The nanobody covers a mostly helical patch on its target, a DUF4180 domain-containing protein from Pseudomonadota. The surface combines leucines, a glycine and tyrosines with polar and charged side chains.

Target sequence: MSTETINGHILFFVASEGPALSSEQDALDLLGETYGTEAEMIVVPAGRFAPEFFDLSTRLAGHFFQKLQNYQMRLAIVGDIAGHVSRSTALRDFVGETNRVGHHIFAADRAALEAGLGRKA

Starting nanobody: QVQLVESGGGMVQPGGSLRLSCAASGFTFGDYNMSWVRRAPGKGPEWVSSILADTGYPLYADSVKGRFTISRDNAKNTLYLQMNSLKPEDTALYYCAKHRGMFPTSAADWGQGTQVTVSS

Computed backbone of the complex, before any changes:
Amino acid sequence: MSTETINGHILFFVASEGPALSSEQDALDLLGETYGTEAEMIVVPAGRFAPEFFDLSTRLAGHFFQKLQNYQMRLAIVGDIAGHVSRSTALRDFVGETNRVGHHIFAADRAALEAGLGRKA
Amino acid sequence: QVQLVESGGGMVQPGGSLRLSCAASGFTFGDYNMSWVRRAPGKGPEWVSSILADTGYPLYADSVKGRFTISRDNAKNTLYLQMNSLKPEDTALYYCAKHRGMFPTSAADWGQGTQVTVSS
């Protein structure tokens, strides 16, 4: 885990290896790890999530996002989710809407994350 | 007016246990996140643990995980910290704090602290 400033945004990067993430309790645990960092966004590799996280009927993603938002923390999910998106129009639409709004970010890689952040004024 | 009164501190040998209490009054206790923060001699404040109002979910600093347990009794307006397997580095003045965010800030309501001393 590490903190990094990109385009004026303080980001908290979660390790690519570790226990699978899925529940709103997992979101709270990540929030706890940000103590003292002043991070505005938690960045999670897509592979850290349990596969059912990307199945919207489980409501896992929605609850996870909401918990972070309740504590004014943005979320970026970075990595390849094409397999999940190809099997679910609902997920495709959710990803598209998320990125259109721009508060939370789905990005295929780090370069896309940086592009989606923009510069802080 | 908000009052937070910590108690239960004392002197204990390494490996020992203590239970801290924080008696709260002057606000709706169950509506707020509560935390323990400690200040060792010559050091700044160090967050120890929080317990969230909405779910009662506990959070711990890595240095105390597995050894300390935070809890609250909303019927008694009391916050607790059970401290087991105490180490000399746990020696500090322990404060409870009332806050709304994930962590207390300098703007939170604070108690006056209770001293914990761990020494052989």

All structures and binding effects here are computed rather than measured. Numbering runs sequentially along each chain, not by an antibody scheme.

At the start, the binder's CDR2 lies against target Gln25, Leu28, Asp29 and Lys67. Its CDR3 covers target Leu31, Gly32, Tyr35 and Tyr71, and its framework Trp47 also meets Tyr35, which sits in a loop. Every swap is on the binder and is made on the best design so far.

## Round 1: N33M and L52R

Asn33 in CDR1 grazes target Tyr71, while Leu52 in CDR2 rests on target Leu28. Swapping both brings a large predicted loss, and the pair is dropped. The variant cannot be placed reliably. A charged arginine may be ill suited to the nonpolar Leu28, but either swap could be responsible.

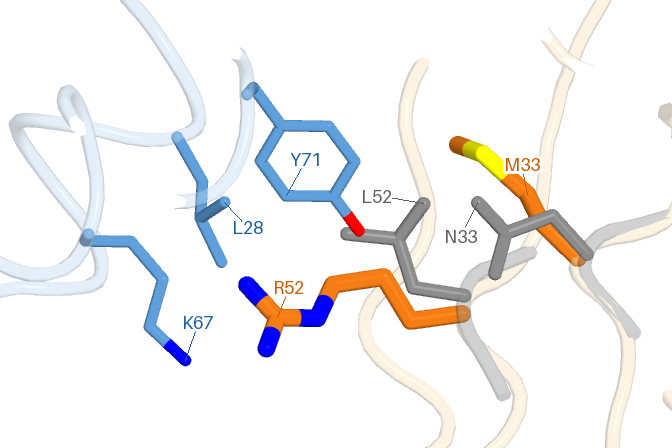
N33M and L52R laid onto the earlier pose near target Leu28, Lys67 and Tyr71, with old side chains gray, new ones orange and target residues blue. In every panel, a dashed line is a polar contact in that particular model; the text goes by what most predictions agree on, which may be fewer bonds.

## Round 2: Y57I

Tyr57 in CDR2 lies across target Gln25, Leu28 and Asp29, hydrogen bonding to the aspartate. With isoleucine, the modelled interface deteriorates, so tyrosine stays. No dependable pose emerges; perhaps a short, beta-branched side chain cannot reach far enough along the helix.

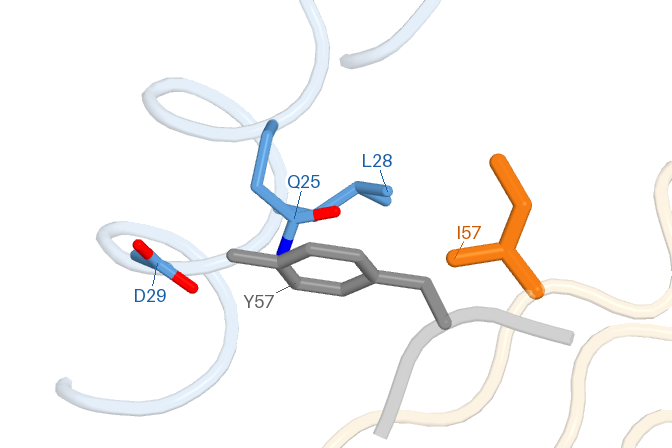
Y57I beside target Gln25, Leu28 and Asp29.

## Round 3: Y57F and G101I

Here Tyr57 loses the hydroxyl that bonds to target Asp29, and Gly101 in CDR3, which brushes target Tyr71, becomes isoleucine. The predicted loss is large, and the starting design stands. The binding geometry is uncertain, and the missing hydrogen bond cannot be separated from possible crowding or strain in CDR3.

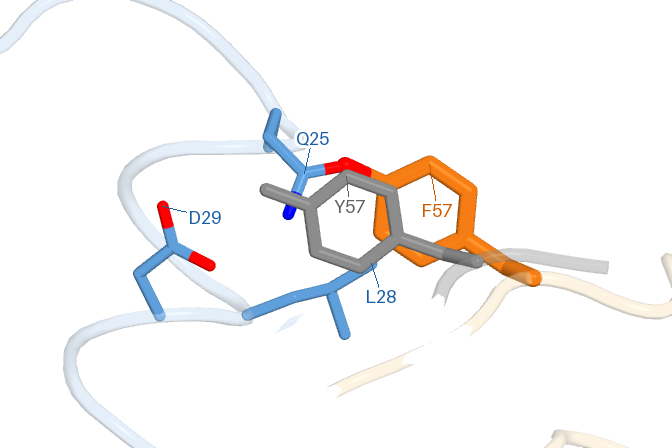
Y57F beside target Gln25, Leu28 and Asp29.

## Round 4: M102W

Met102 in CDR3 leans on target Leu31 and Tyr71. Tryptophan gives a predicted loss and is set aside. There is no trustworthy pose to inspect, though the fused rings may be too bulky for this spot.

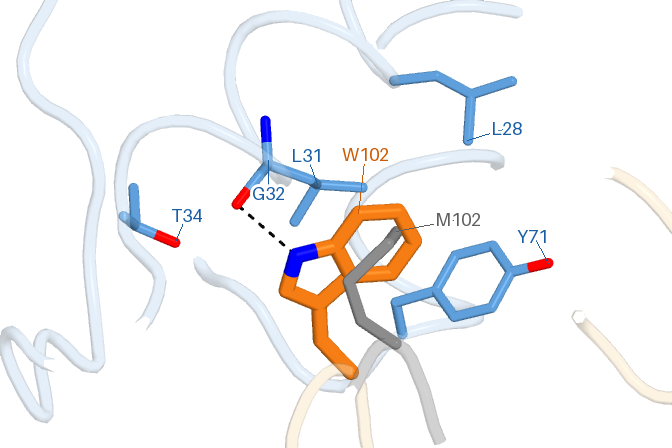
M102W among target Leu28, Leu31, Gly32, Thr34 and Tyr71.

## Round 5: M102F

The same methionine, against target Leu31 and Tyr71, now becomes phenylalanine. The modelled interface improves greatly, making this the best design so far. Phe102 keeps those neighbours and also reaches target Leu28 and Gly32. Glycine leaves a hollow on a helix surface, and a single flat ring plausibly fills it better than flexible methionine, without needing as much room as tryptophan.

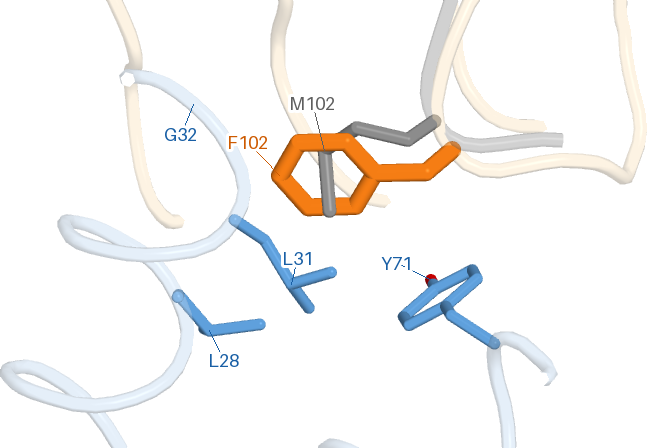
M102F among target Leu28, Leu31, Gly32 and Tyr71.

## Round 6: Y57M and L59V

Tyr57 still spans target Gln25, Leu28 and Asp29, and its CDR2 neighbour Leu59 only skims Leu28 and Asp29. Together the swaps yield a predicted gain, and both are carried forward.

Met57 gives up the Asp29 hydrogen bond and lies along target Glu24, Gln25 and Leu28, while Val59 settles on Leu28. Elsewhere, binder Trp47 now meets target Gly32, and backbone hydrogen bonds link binder Pro45 to target Tyr35 and binder Pro58 to target Gln25. The slimmer side chains seem to let the whole face seat more closely, although this round cannot divide the credit between them.

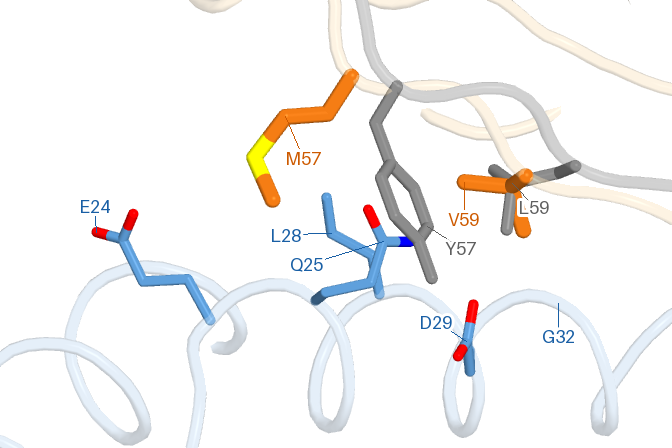
Y57M and L59V with target Glu24, Gln25, Leu28, Asp29 and Gly32.

## Round 7: F102M

Phe102, in contact with target Leu28, Leu31, Gly32 and Tyr71, returns to methionine. The modelled interface deteriorates sharply, and phenylalanine is retained. The variant has no convincing placement, which suggests that the ring remains an anchor even with the altered CDR2.

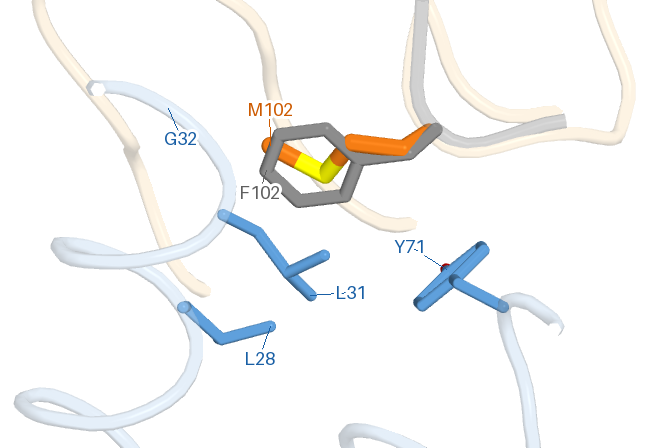
F102M laid onto the earlier pose, with target Leu28, Leu31, Gly32 and Tyr71.

## Round 8: T55K

Thr55 in CDR2 makes only glancing contact with target Lys67. Lysine produces a predicted gain and joins the best design so far. It forms a salt bridge with target Glu24, probably because its long side chain can carry a positive charge to a carboxylate beyond threonine's reach.

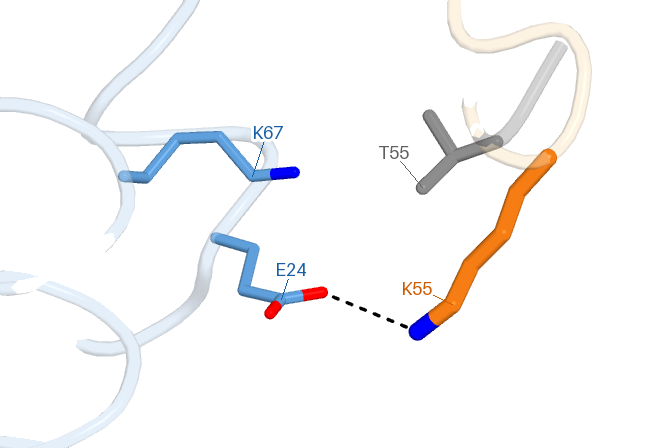
T55K near target Glu24 and Lys67.

## Round 9: K55G and M57Y

Lys55, paired with target Glu24, becomes glycine, and Met57, along target Glu24, Gln25 and Leu28, reverts to tyrosine. A large predicted loss follows, so neither is kept. The pose is unresolved. Glycine removes the charge and may loosen the loop, while tyrosine may hinder close seating, but their shares are unknown.

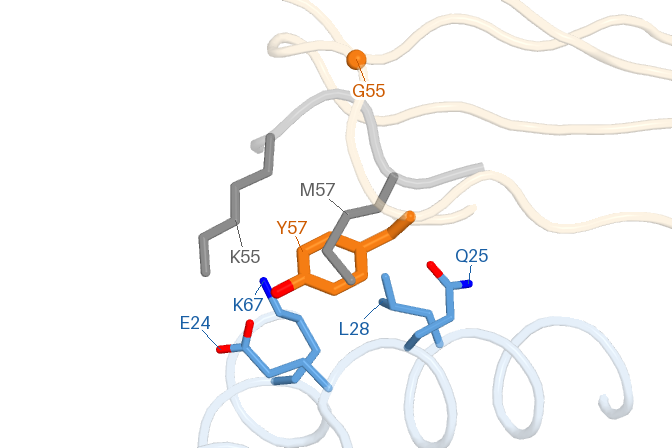
K55G and M57Y laid onto the earlier pose, with target Glu24, Gln25, Leu28 and Lys67.

## Round 10: D54E and M57F

Asp54 in CDR2 forms a salt bridge with target Lys67, and Met57 contacts target Glu24, Gln25 and Leu28. With both swapped, the prediction is essentially unchanged, and the earlier residues stay. Glu54 preserves the bridge but approaches the like charge of target Glu24; Phe57 touches Glu24 and Leu28 but not Gln25. Both swaps may be tolerated, or their effects may cancel.

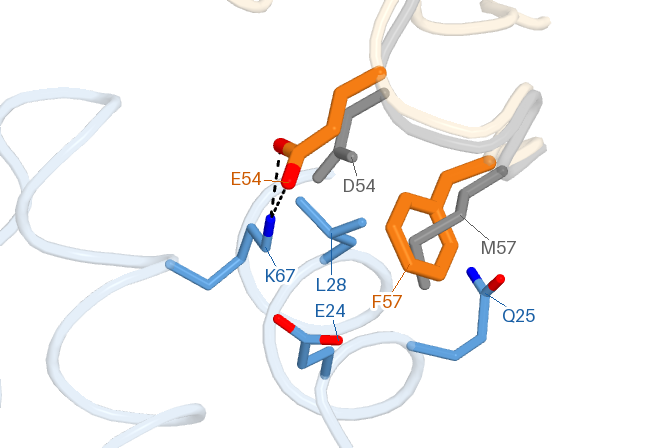
D54E and M57F with target Glu24, Gln25, Leu28 and Lys67.

## Round 11: G101P

Gly101, just within reach of target Tyr71, becomes proline. The modelled interface deteriorates severely, and glycine remains. No reliable pose is available, but proline restricts the backbone right beside binder Phe102. The loop may need glycine's flexibility or small size to present that ring, which would also fit round 3.

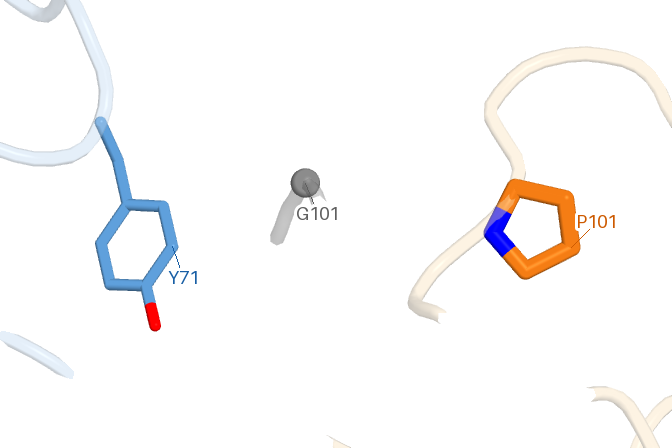
G101P laid onto the earlier pose, next to target Tyr71.

## Round 12: A108D

Ala108 in CDR3 has no persistent contact with the target. Aspartate leaves the modelled interface about level and is not adopted. It finds no stable partner either, so the added charge presumably sits too far away to matter.

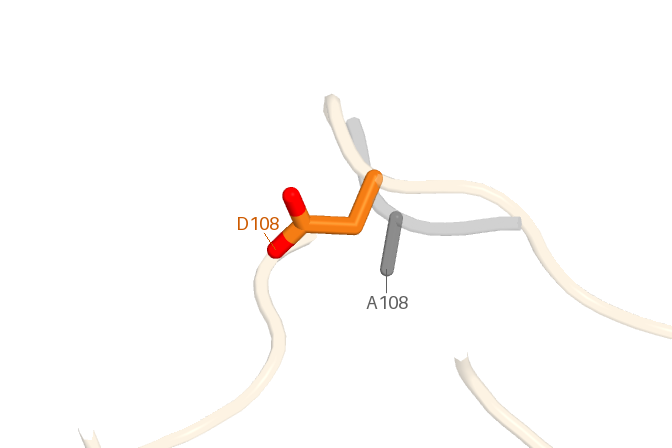
A108D, with no target residue near enough to draw.

## Round 13: V59L

Val59, resting on target Leu28, goes back to leucine. The result is a large predicted loss, so valine stays. Leu59 still touches Leu28, but binder Trp47 loses its contact with target Gly32. The longer side chain probably props the surfaces apart, which argues that valine contributes to the gain in round 6.

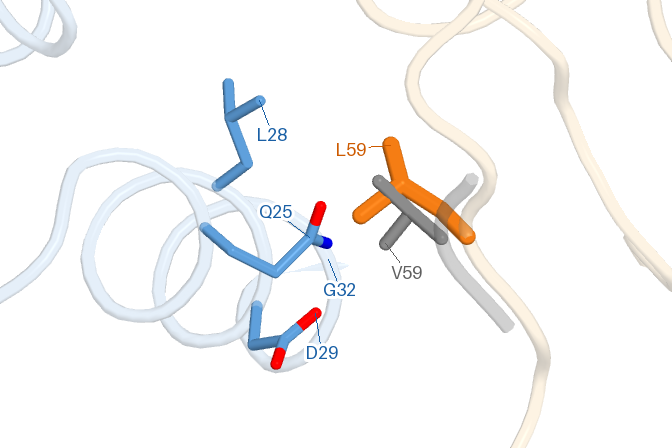
V59L with target Gln25, Leu28, Asp29 and Gly32.

## Round 14: K55R

Lys55, the partner of target Glu24, becomes arginine. There is no appreciable predicted gain or loss, and lysine is kept. Arg55 makes the same salt bridge while coming close to the positive target Lys67. Either long cationic side chain appears to serve.

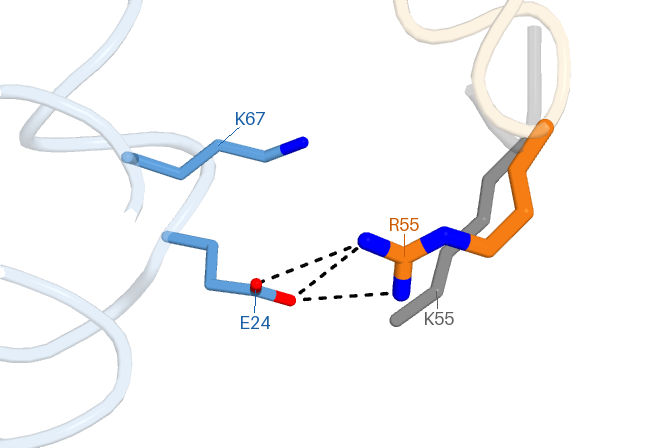
K55R near target Glu24 and Lys67.

## Round 15: V59Y

Tyrosine replaces Val59 over target Leu28. The modelled interface deteriorates markedly, and the swap is discarded. Tyr59 itself spreads over target Leu28, Asp29 and Gly32. However, binder Trp47 loses its backbone hydrogen bond to target Tyr35, and binder Lys55 and Met57 both let go of target Glu24. As with leucine, extra bulk here seems to disturb the fit elsewhere.

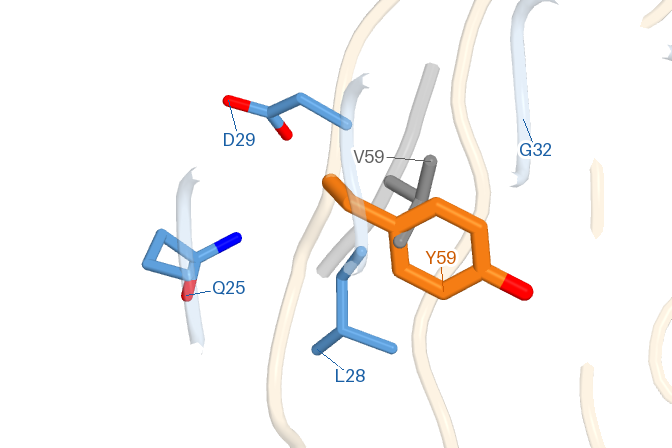
V59Y with target Gln25, Leu28, Asp29 and Gly32.

## The resulting design

The best design overall comes from round 8 and carries T55K, Y57M, L59V and M102F. It shows a large predicted gain over the start, and its interface is modelled with confidence.

Final nanobody: QVQLVESGGGMVQPGGSLRLSCAASGFTFGDYNMSWVRRAPGKGPEWVSSILADKGMPVYADSVKGRFTISRDNAKNTLYLQMNSLKPEDTALYYCAKHRGFFPTSAADWGQGTQVTVSS

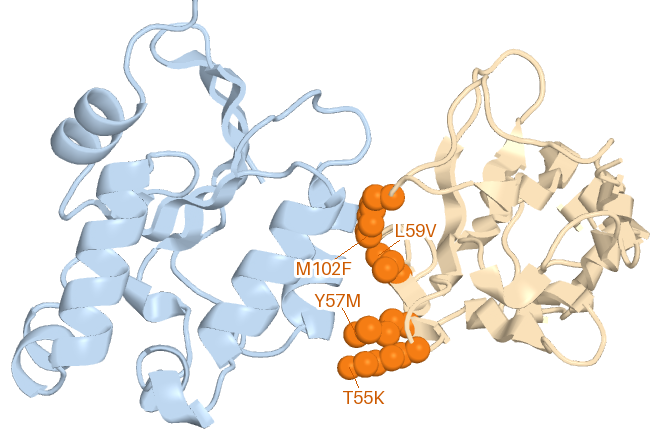
The final complex, with the target pale blue, the binder pale orange and side chains that differ from the start as orange spheres.

## What this target wants

The predictions favor a binder that lies close against the nonpolar patch formed by target Leu28, Leu31, Gly32 and Tyr71. Among the residues tried, that means phenylalanine at binder position 102 and compact valine at 59. Methionine suits position 57, where phenylalanine may also be acceptable. Binder Leu52 covers target Leu28 and Tyr71, and binder Asn33 hydrogen bonds to Tyr71. Binder Trp47 and Phe103, neither of them varied, cover target Gly32 and Tyr35.

At the charged edge, the predictions favor a long positive side chain at binder 55 facing target Glu24, alongside the acid at binder 54 that pairs with target Lys67. They disfavor methionine or tryptophan at 102, isoleucine at 57, proline in place of Gly101, and leucine or tyrosine at 59, where a larger side chain costs contacts elsewhere on the binding face.